User: How does a minibinder cover a surface that mixes an exposed strand edge, which needs backbone hydrogen bonds, with helices bearing both greasy and charged side chains? The target is the UPF0336 protein EFY87_10750.

Target sequence: MAVNPEVAGRTYPPSAPYVVSRAKIAEFARAVGATDQVHFDPDVARSRGYADVIAPPTFAVMITQQGDRHVMNDPDAGIDYSRLVHGEQGFEHHRPLVAGDEVQATTTIEKVRQAGGHSMVTMGTTLTTPDGEVVTSSTSVVVIRGDEA

Starting binder: MKKLIEELREIFKEVLGDNENAFQQAVALLLAMQRKQKSGKLSETGHLKYEPVEESTEEELRELAENFKQVSPELLAEAKQFPVEIAKKANQ

Co-folded model of the target and the binder:
Amino acid sequence: MAVNPEVAGRTYPPSAPYVVSRAKIAEFARAVGATDQVHFDPDVARSRGYADVIAPPTFAVMITQQGDRHVMNDPDAGIDYSRLVHGEQGFEHHRPLVAGDEVQATTTIEKVRQAGGHSMVTMGTTLTTPDGEVVTSSTSVVVIRGDEA
Amino acid sequence: MKKLIEELREIFKEVLGDNENAFQQAVALLLAMQRKQKSGKLSETGHLKYEPVEESTEEELRELAENFKQVSPELLAEAKQFPVEIAKKANQ
């Protein structure tokens, strides 16, 4: 079953605001094996010029997924969830997420491509503060396997 | 290696149930995050490539299982939001 190519270019409503907390940063950092004290000790983070502890770079995935779920909920997309595989994630951090940040994720379907009986959906997601600052830009690629799989 | 994979299934069972595709997606994502973090760089630009669980090493799986045994259910659900949505949609 092919993904509907006409959804390319759709921009979805922003996610609910996500508040970045010290506790969540620390728990995530431990879970992914981060050891740099900049994630755990506010005094260390401040000595390096940050306002507070900073999130590891992959922390953003937890937040961008909230924007991506709008794509999952779009009935026009025609996504067969039993065949969906998440393939790639790219990030550009204009600055680190810092404890105390509040951001929303906004996702756009950038393209839909058909190849070898599979559909590839590229989604772009931005994490934006209430003041309009873009903190992180992300690209995510999912593959919807076709009948050849 | 099978014992470690079953241990991981138990860790995620409360959040993902018995959905094998959601489990594979969740573990692949977490392994990609773990590998990226081991680079040790606070990169301005990064890339995660999700590999099949079967391509991972026993050491990687053991580390993942150990790290995630102590993770709160709330963080686990947040980190796996996309696989959770896959599991919910697949059961409709």
């Amino acid at each position: 079953m092919a993904v509907n190519p006409e959804v390319a270019g759709r921009t979805y409503p922003p996610s609910a605001p996500y508040v970045v907390s010290r506790a969540k940063i620390a728990e995530f950092a431990r879970a992914v094996g981060a050891t740099d004290q900049v994630h755990f000790d506010p005094d260390v983070a401040r000595s390096r010029g940050y306002a507070d502890v900073i999130a590891p770079p992959t922390f953003a995935v937890m937040i961008t997924q909230q924007g991506d779920r709008h794509v999952m909920n779009d009935p026009d997309a025609g996504i067969d969830y039993s065949r969906l595989v998440h393939g790639e994630q790219g990030f550009e951090h204009h600055r680190p997420l810092v404890a105390g940040d509040e951001v929303q994720a906004t996702t756009t379907i950038e393209k839909v491509r058909q190849a070898g009986g599979h559909s590839m959906v590229t989604m772009g997601t931005t994490l934006t503060t209430p003041d309009g600052e873009v903190v992180t830009s992300s690209t995510s690629v999912v593959v919807i396997r076709g009948d050849e799989a | 290696m099978k014992k470690l994979i079953e241990e991981l299934r138990e860790i995620f069972k409360e959040v993902l149930g018995d959905n094998e595709n959601a489990f594979q997606q969740a573990v692949a994502l977490l392994l990609a995050m773990q590998r990226k973090q081991k680079s040790g760089k606070l990169s301005e630009t990064g890339h995660l490539k999700y590999e099949p669980v079967e391509e991972s090493t026993e050491e990687e799986l053991r580390e993942l299982a150990e790290n995630f045994k102590q993770v709160s259910p709330e963080l686990l659900a947040e980190a796996k939001q996309f696989p959770v949505e896959i599991a919910k949609k697949a059961n409709q």

Reply: It has to bury nonpolar surface while giving polar groups partners. All structures and binding outcomes here come from prediction, not measurement. Each mutant carries replacements in the binder and is compared with the reference, the best design so far.

User: What about glutamine 37 to phenylalanine, leucine 42 to methionine and leucine 48 to threonine?

Reply: Together they are expected to reduce affinity. In the reference, Gln37 rests on target Val32 and Ala34, Leu42 is peripheral, and Leu48 lies against target Thr58, Gln89 and Phe91. The mutant has no reliable placement, and no single replacement can be blamed.

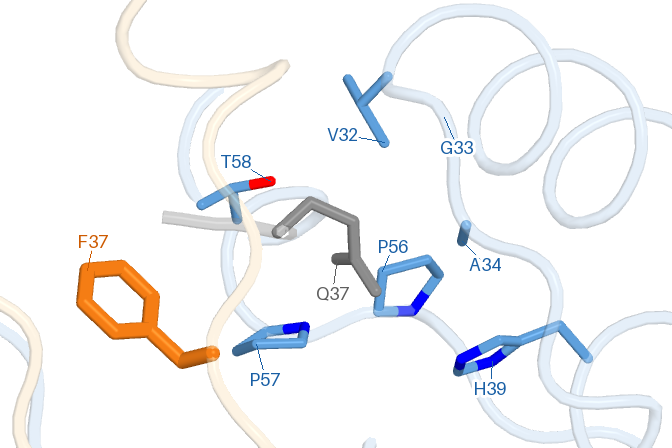
Glutamine 37 (gray) to phenylalanine (orange), overlaid on the reference pose near target Val32, Ala34 and Thr58 (blue). In every panel, a dashed line is a polar contact in that particular model; the text follows the consensus of the predictions, so the two can differ.

User: And glutamine 25 to asparagine?

Reply: Predicted affinity holds steady, so the reference stays. Gln25 only grazes the target, whereas the shorter amide hydrogen-bonds to the backbone of target Leu84 and His86. Those bonds may merely replace bonds to water.

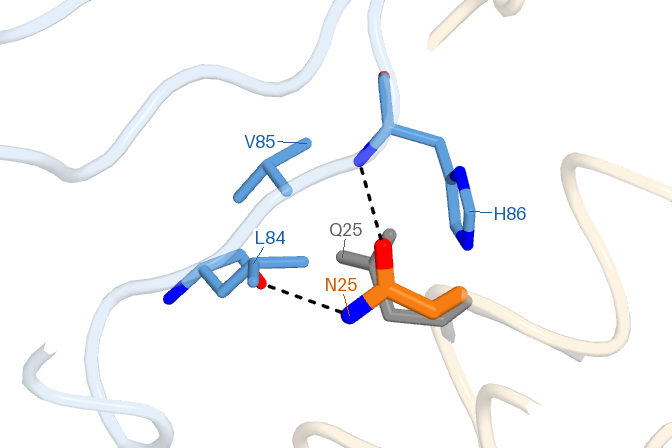
Glutamine 25 to asparagine, beside target Leu84, Val85 and His86.

User: Leucine 75 to glutamine, with glutamine 81 to histidine?

Reply: Reduced affinity is expected. Leu75 nestles among target Lys24, Glu27, Phe28 and Met62, while Gln81 makes little contact. A polar amide may suit that partly greasy patch poorly, but the mutant's pose is uncertain and the two effects are inseparable.

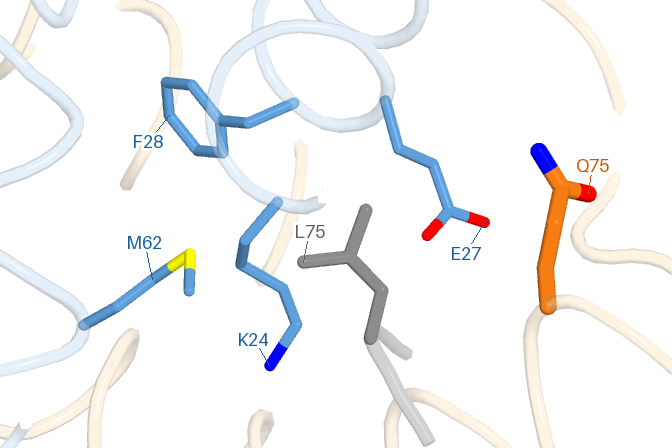
Leucine 75 to glutamine, overlaid on the reference pose near target Lys24, Glu27, Phe28 and Met62.

User: What of histidine 47 to tyrosine plus leucine 75 to valine?

Reply: This pair is also expected to reduce affinity. His47 lies over target Glu88 and Gly90. Tyrosine might crowd that spot, or valine might fall short of target Phe28 and Met62; no dependable structure settles it.

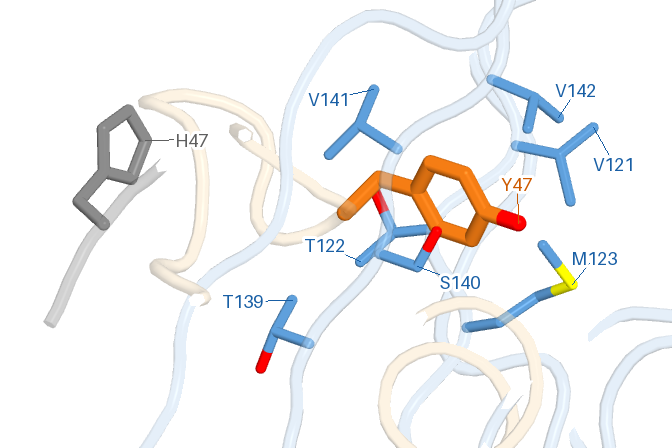
Histidine 47 to tyrosine, overlaid on the reference pose, with target Met123, Ser140 and Val142 drawn.

User: Glutamate 85 to isoleucine?

Reply: Affinity is expected to stay about level, and the start remains the reference. The side chain leaves target Arg69 for Val85 and His86, perhaps an even trade.

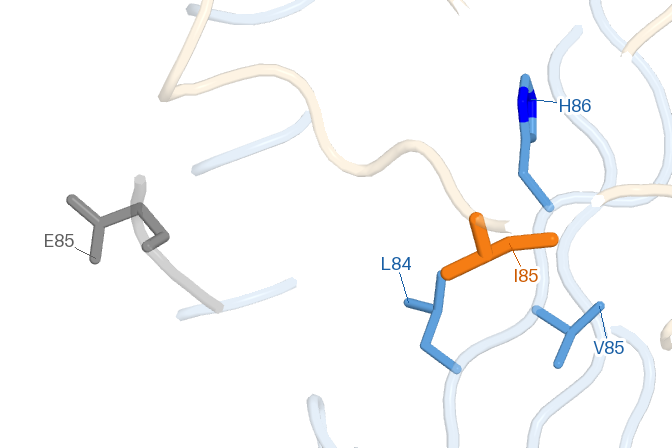
Glutamate 85 to isoleucine near target Val85 and His86, with the old binder overlaid on the new pose.

User: How about glutamine 37 to glutamate?

Reply: It is expected to enhance affinity greatly, and this mutant becomes the reference. Nearly identical in shape but charged, Glu37 still touches target Val32 and Ala34. Elsewhere, binder Gln25 gains a hydrogen bond to the backbone of target Leu84, while binder Gly46 loses its bond to target Phe91. These shifts do not explain so large an effect.

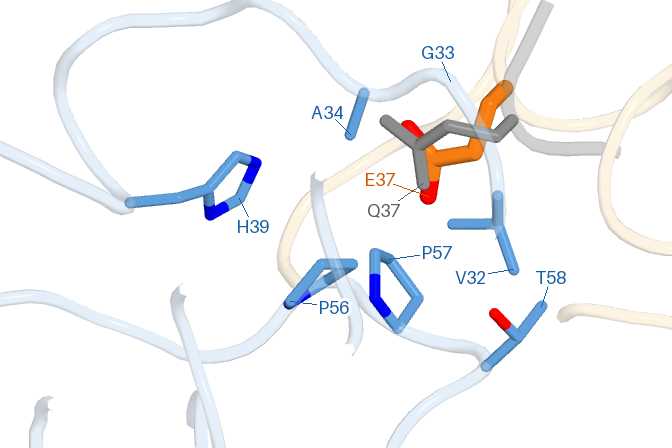
Glutamine 37 to glutamate, near target Val32, Ala34 and Thr58.

User: Lysine 36 to phenylalanine, glycine 46 to valine and tyrosine 50 to isoleucine?

Reply: Enhanced affinity is predicted, and all three carry forward. Lys36 has no stable partner, whereas Phe36 covers target Pro57 and Thr58. The binder strand also shifts its pairing: position 46 moves its backbone bond from target His93 to Phe91, and position 50 from target Gln89 to Gly87. Valine and isoleucine favor strands, which may help, though the credit belongs to the group.

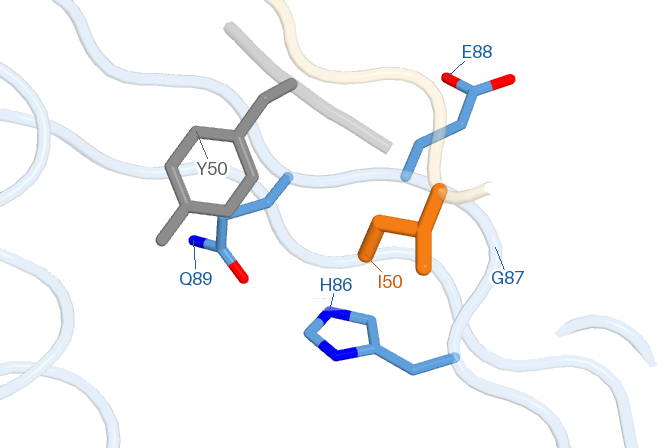
Tyrosine 50 to isoleucine along target His86 to Gln89, with the old binder overlaid on the new pose.

User: What does lysine 80 to asparagine do?

Reply: It is expected to enhance affinity and joins the reference. Either side chain only brushes target Gln65, so local contacts offer no explanation. The effect may be indirect, as binder Leu42, Val46 and Val71 gain contacts with target Val38, Pro57 and Ala31, respectively.

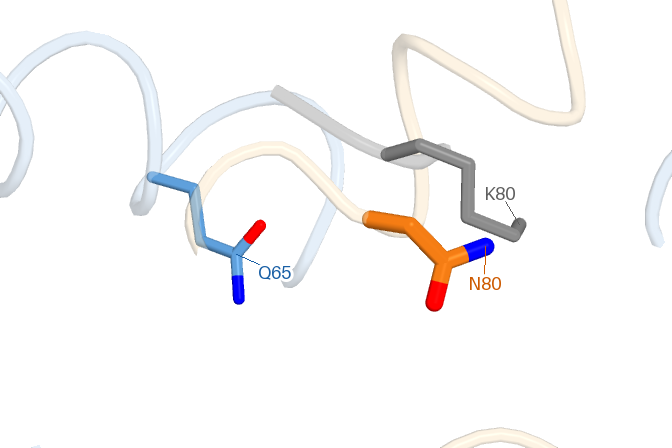
Lysine 80 to asparagine, near target Gln65.

User: Lysine 41 to tyrosine, alanine 79 to glutamine and glutamine 81 to glutamate?

Reply: These are expected to reduce affinity sharply. Position 41 stays marginal. Glu81 forms a salt bridge with target Arg69 but cannot donate glutamine's hydrogen bond to the backbone of target Met62. The larger Gln79 reaches target Phe28, which binder Leu75 no longer touches, suggesting crowding.

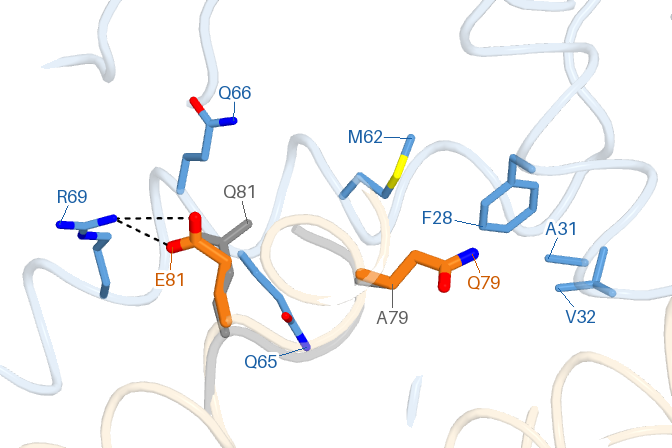
Glutamine 81 to glutamate and alanine 79 to glutamine, with target Phe28, Met62, Gln65 and Arg69.

User: And glutamate 44 to isoleucine?

Reply: A large reduction in affinity is expected. Glu44 pairs backbone to backbone with target His93, and the mutant cannot be placed with confidence. Isoleucine could make the same bond, so that contact leaves the loss unexplained.

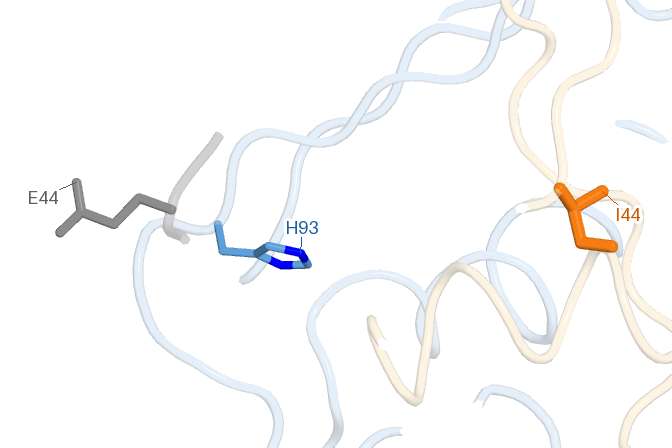
Glutamate 44 to isoleucine, overlaid on the reference pose beside target His93.

User: Phenylalanine 82 to tryptophan?

Reply: Expected affinity is essentially unchanged, so Phe82 stays. Both rings sit among target Gln65, Asp68, Met72, Met123 and Val142, with tryptophan exchanging target His86 for Tyr81 and Leu84. The pocket seems to accept either aromatic.

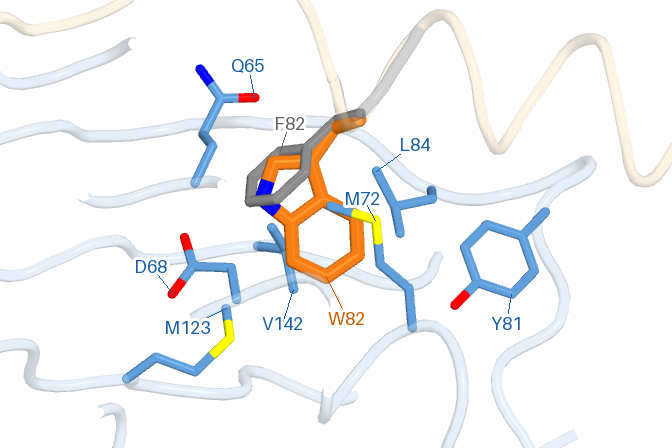
Phenylalanine 82 to tryptophan, among target Gln65, Met72, Tyr81, Leu84 and Val142.

User: What about glutamate 44 to arginine with phenylalanine 68 to leucine?

Reply: The pair is expected to enhance affinity, giving a new reference. Arg44 keeps the backbone bond to target His93, and Leu68 still meets target Ala31. Binder Met33 gains target Val32, and binder Val71 gains target Glu27. The helices may seat better, but neither replacement can be singled out.

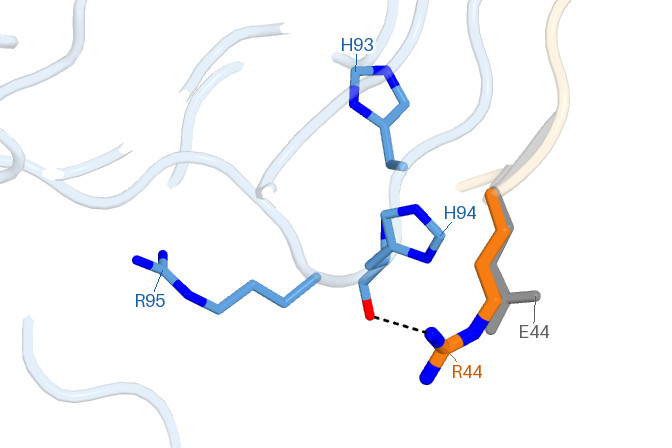
Glutamate 44 to arginine, beside target His93, His94 and Arg95.

User: Arginine 44 to serine, glutamine 81 to serine and phenylalanine 82 to aspartate?

Reply: This combination is expected to reduce affinity. Ser44 preserves the backbone pairing, but Ser81 loses the bond to target Met62, and Asp82 keeps none of the ring's contacts. A carboxylate is probably ill suited to a greasy pocket bordered by target Asp68.

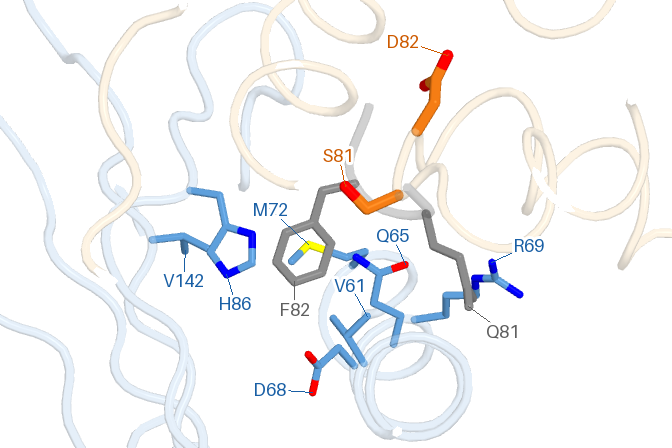
Phenylalanine 82 to aspartate and glutamine 81 to serine, near target Gln65, Asp68, Arg69 and Met72.

User: Arginine 44 to isoleucine, lysine 49 to alanine and phenylalanine 82 to asparagine?

Reply: Predicted affinity is reduced here too. Ile44 retains the bond to target His93, and position 49 hardly engages the target. Asn82 leaves the pocket and touches only target Tyr81. Losing the ring plausibly hurts, although isoleucine at 44 is also unfavorable on its own in the earlier mutant.

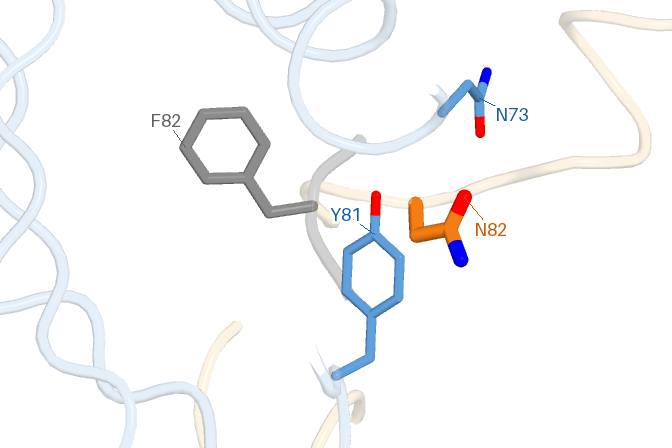
Phenylalanine 82 to asparagine near target Asn73 and Tyr81, with the old binder overlaid on the new pose.

User: Leucine 68 to isoleucine?

Reply: No appreciable change in affinity is expected, and Leu68 stays. Both isomers rest on target Ala31, a contact that appears indifferent to branching.

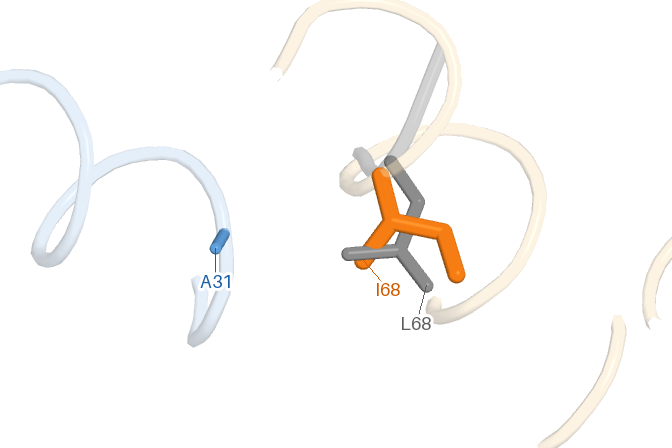
Leucine 68 to isoleucine, against target Ala31.

User: Which design ranks highest, and what does this target want?

Reply: It carries Phe36, Glu37, Arg44, Val46, Ile50, Leu68 and Asn80, which together are expected to enhance affinity greatly over the start.

Its sequence: MKKLIEELREIFKEVLGDNENAFQQAVALLLAMQRFEKSGKLSRTVHLKIEPVEESTEEELRELAENLKQVSPELLAEANQFPVEIAKKANQ

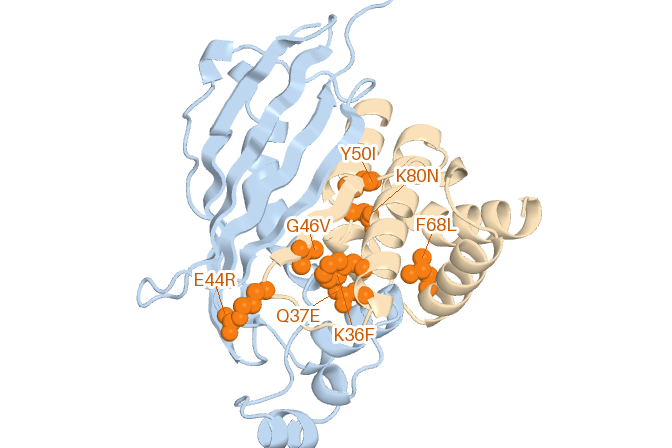
The whole complex, with the target pale blue, the binder pale orange and side chains differing from the start as orange spheres.

The predictions favor binder residues 44 to 50 pairing with the target's backbone from Gly87 to His93, with valine and isoleucine at 46 and 50. They favor nonpolar side chains at binder 33 and 36 around target Thr58, leucine at 75 against target Phe28 and Met62, and an aromatic at 82 beside target Met72 and Val142.

Among polar residues, they most clearly favor glutamate at 37, which hydrogen-bonds to target Thr58 in this design. Binder Gln81 supplies a donor to the target's backbone, and binder Glu78 pairs with target Lys24.

They disfavor isoleucine at 44. Less certainly, since these replacements come in groups, they also disfavor smaller or polar residues at 75, bulk at 79, loss of glutamine at 81 and small polar residues at 82.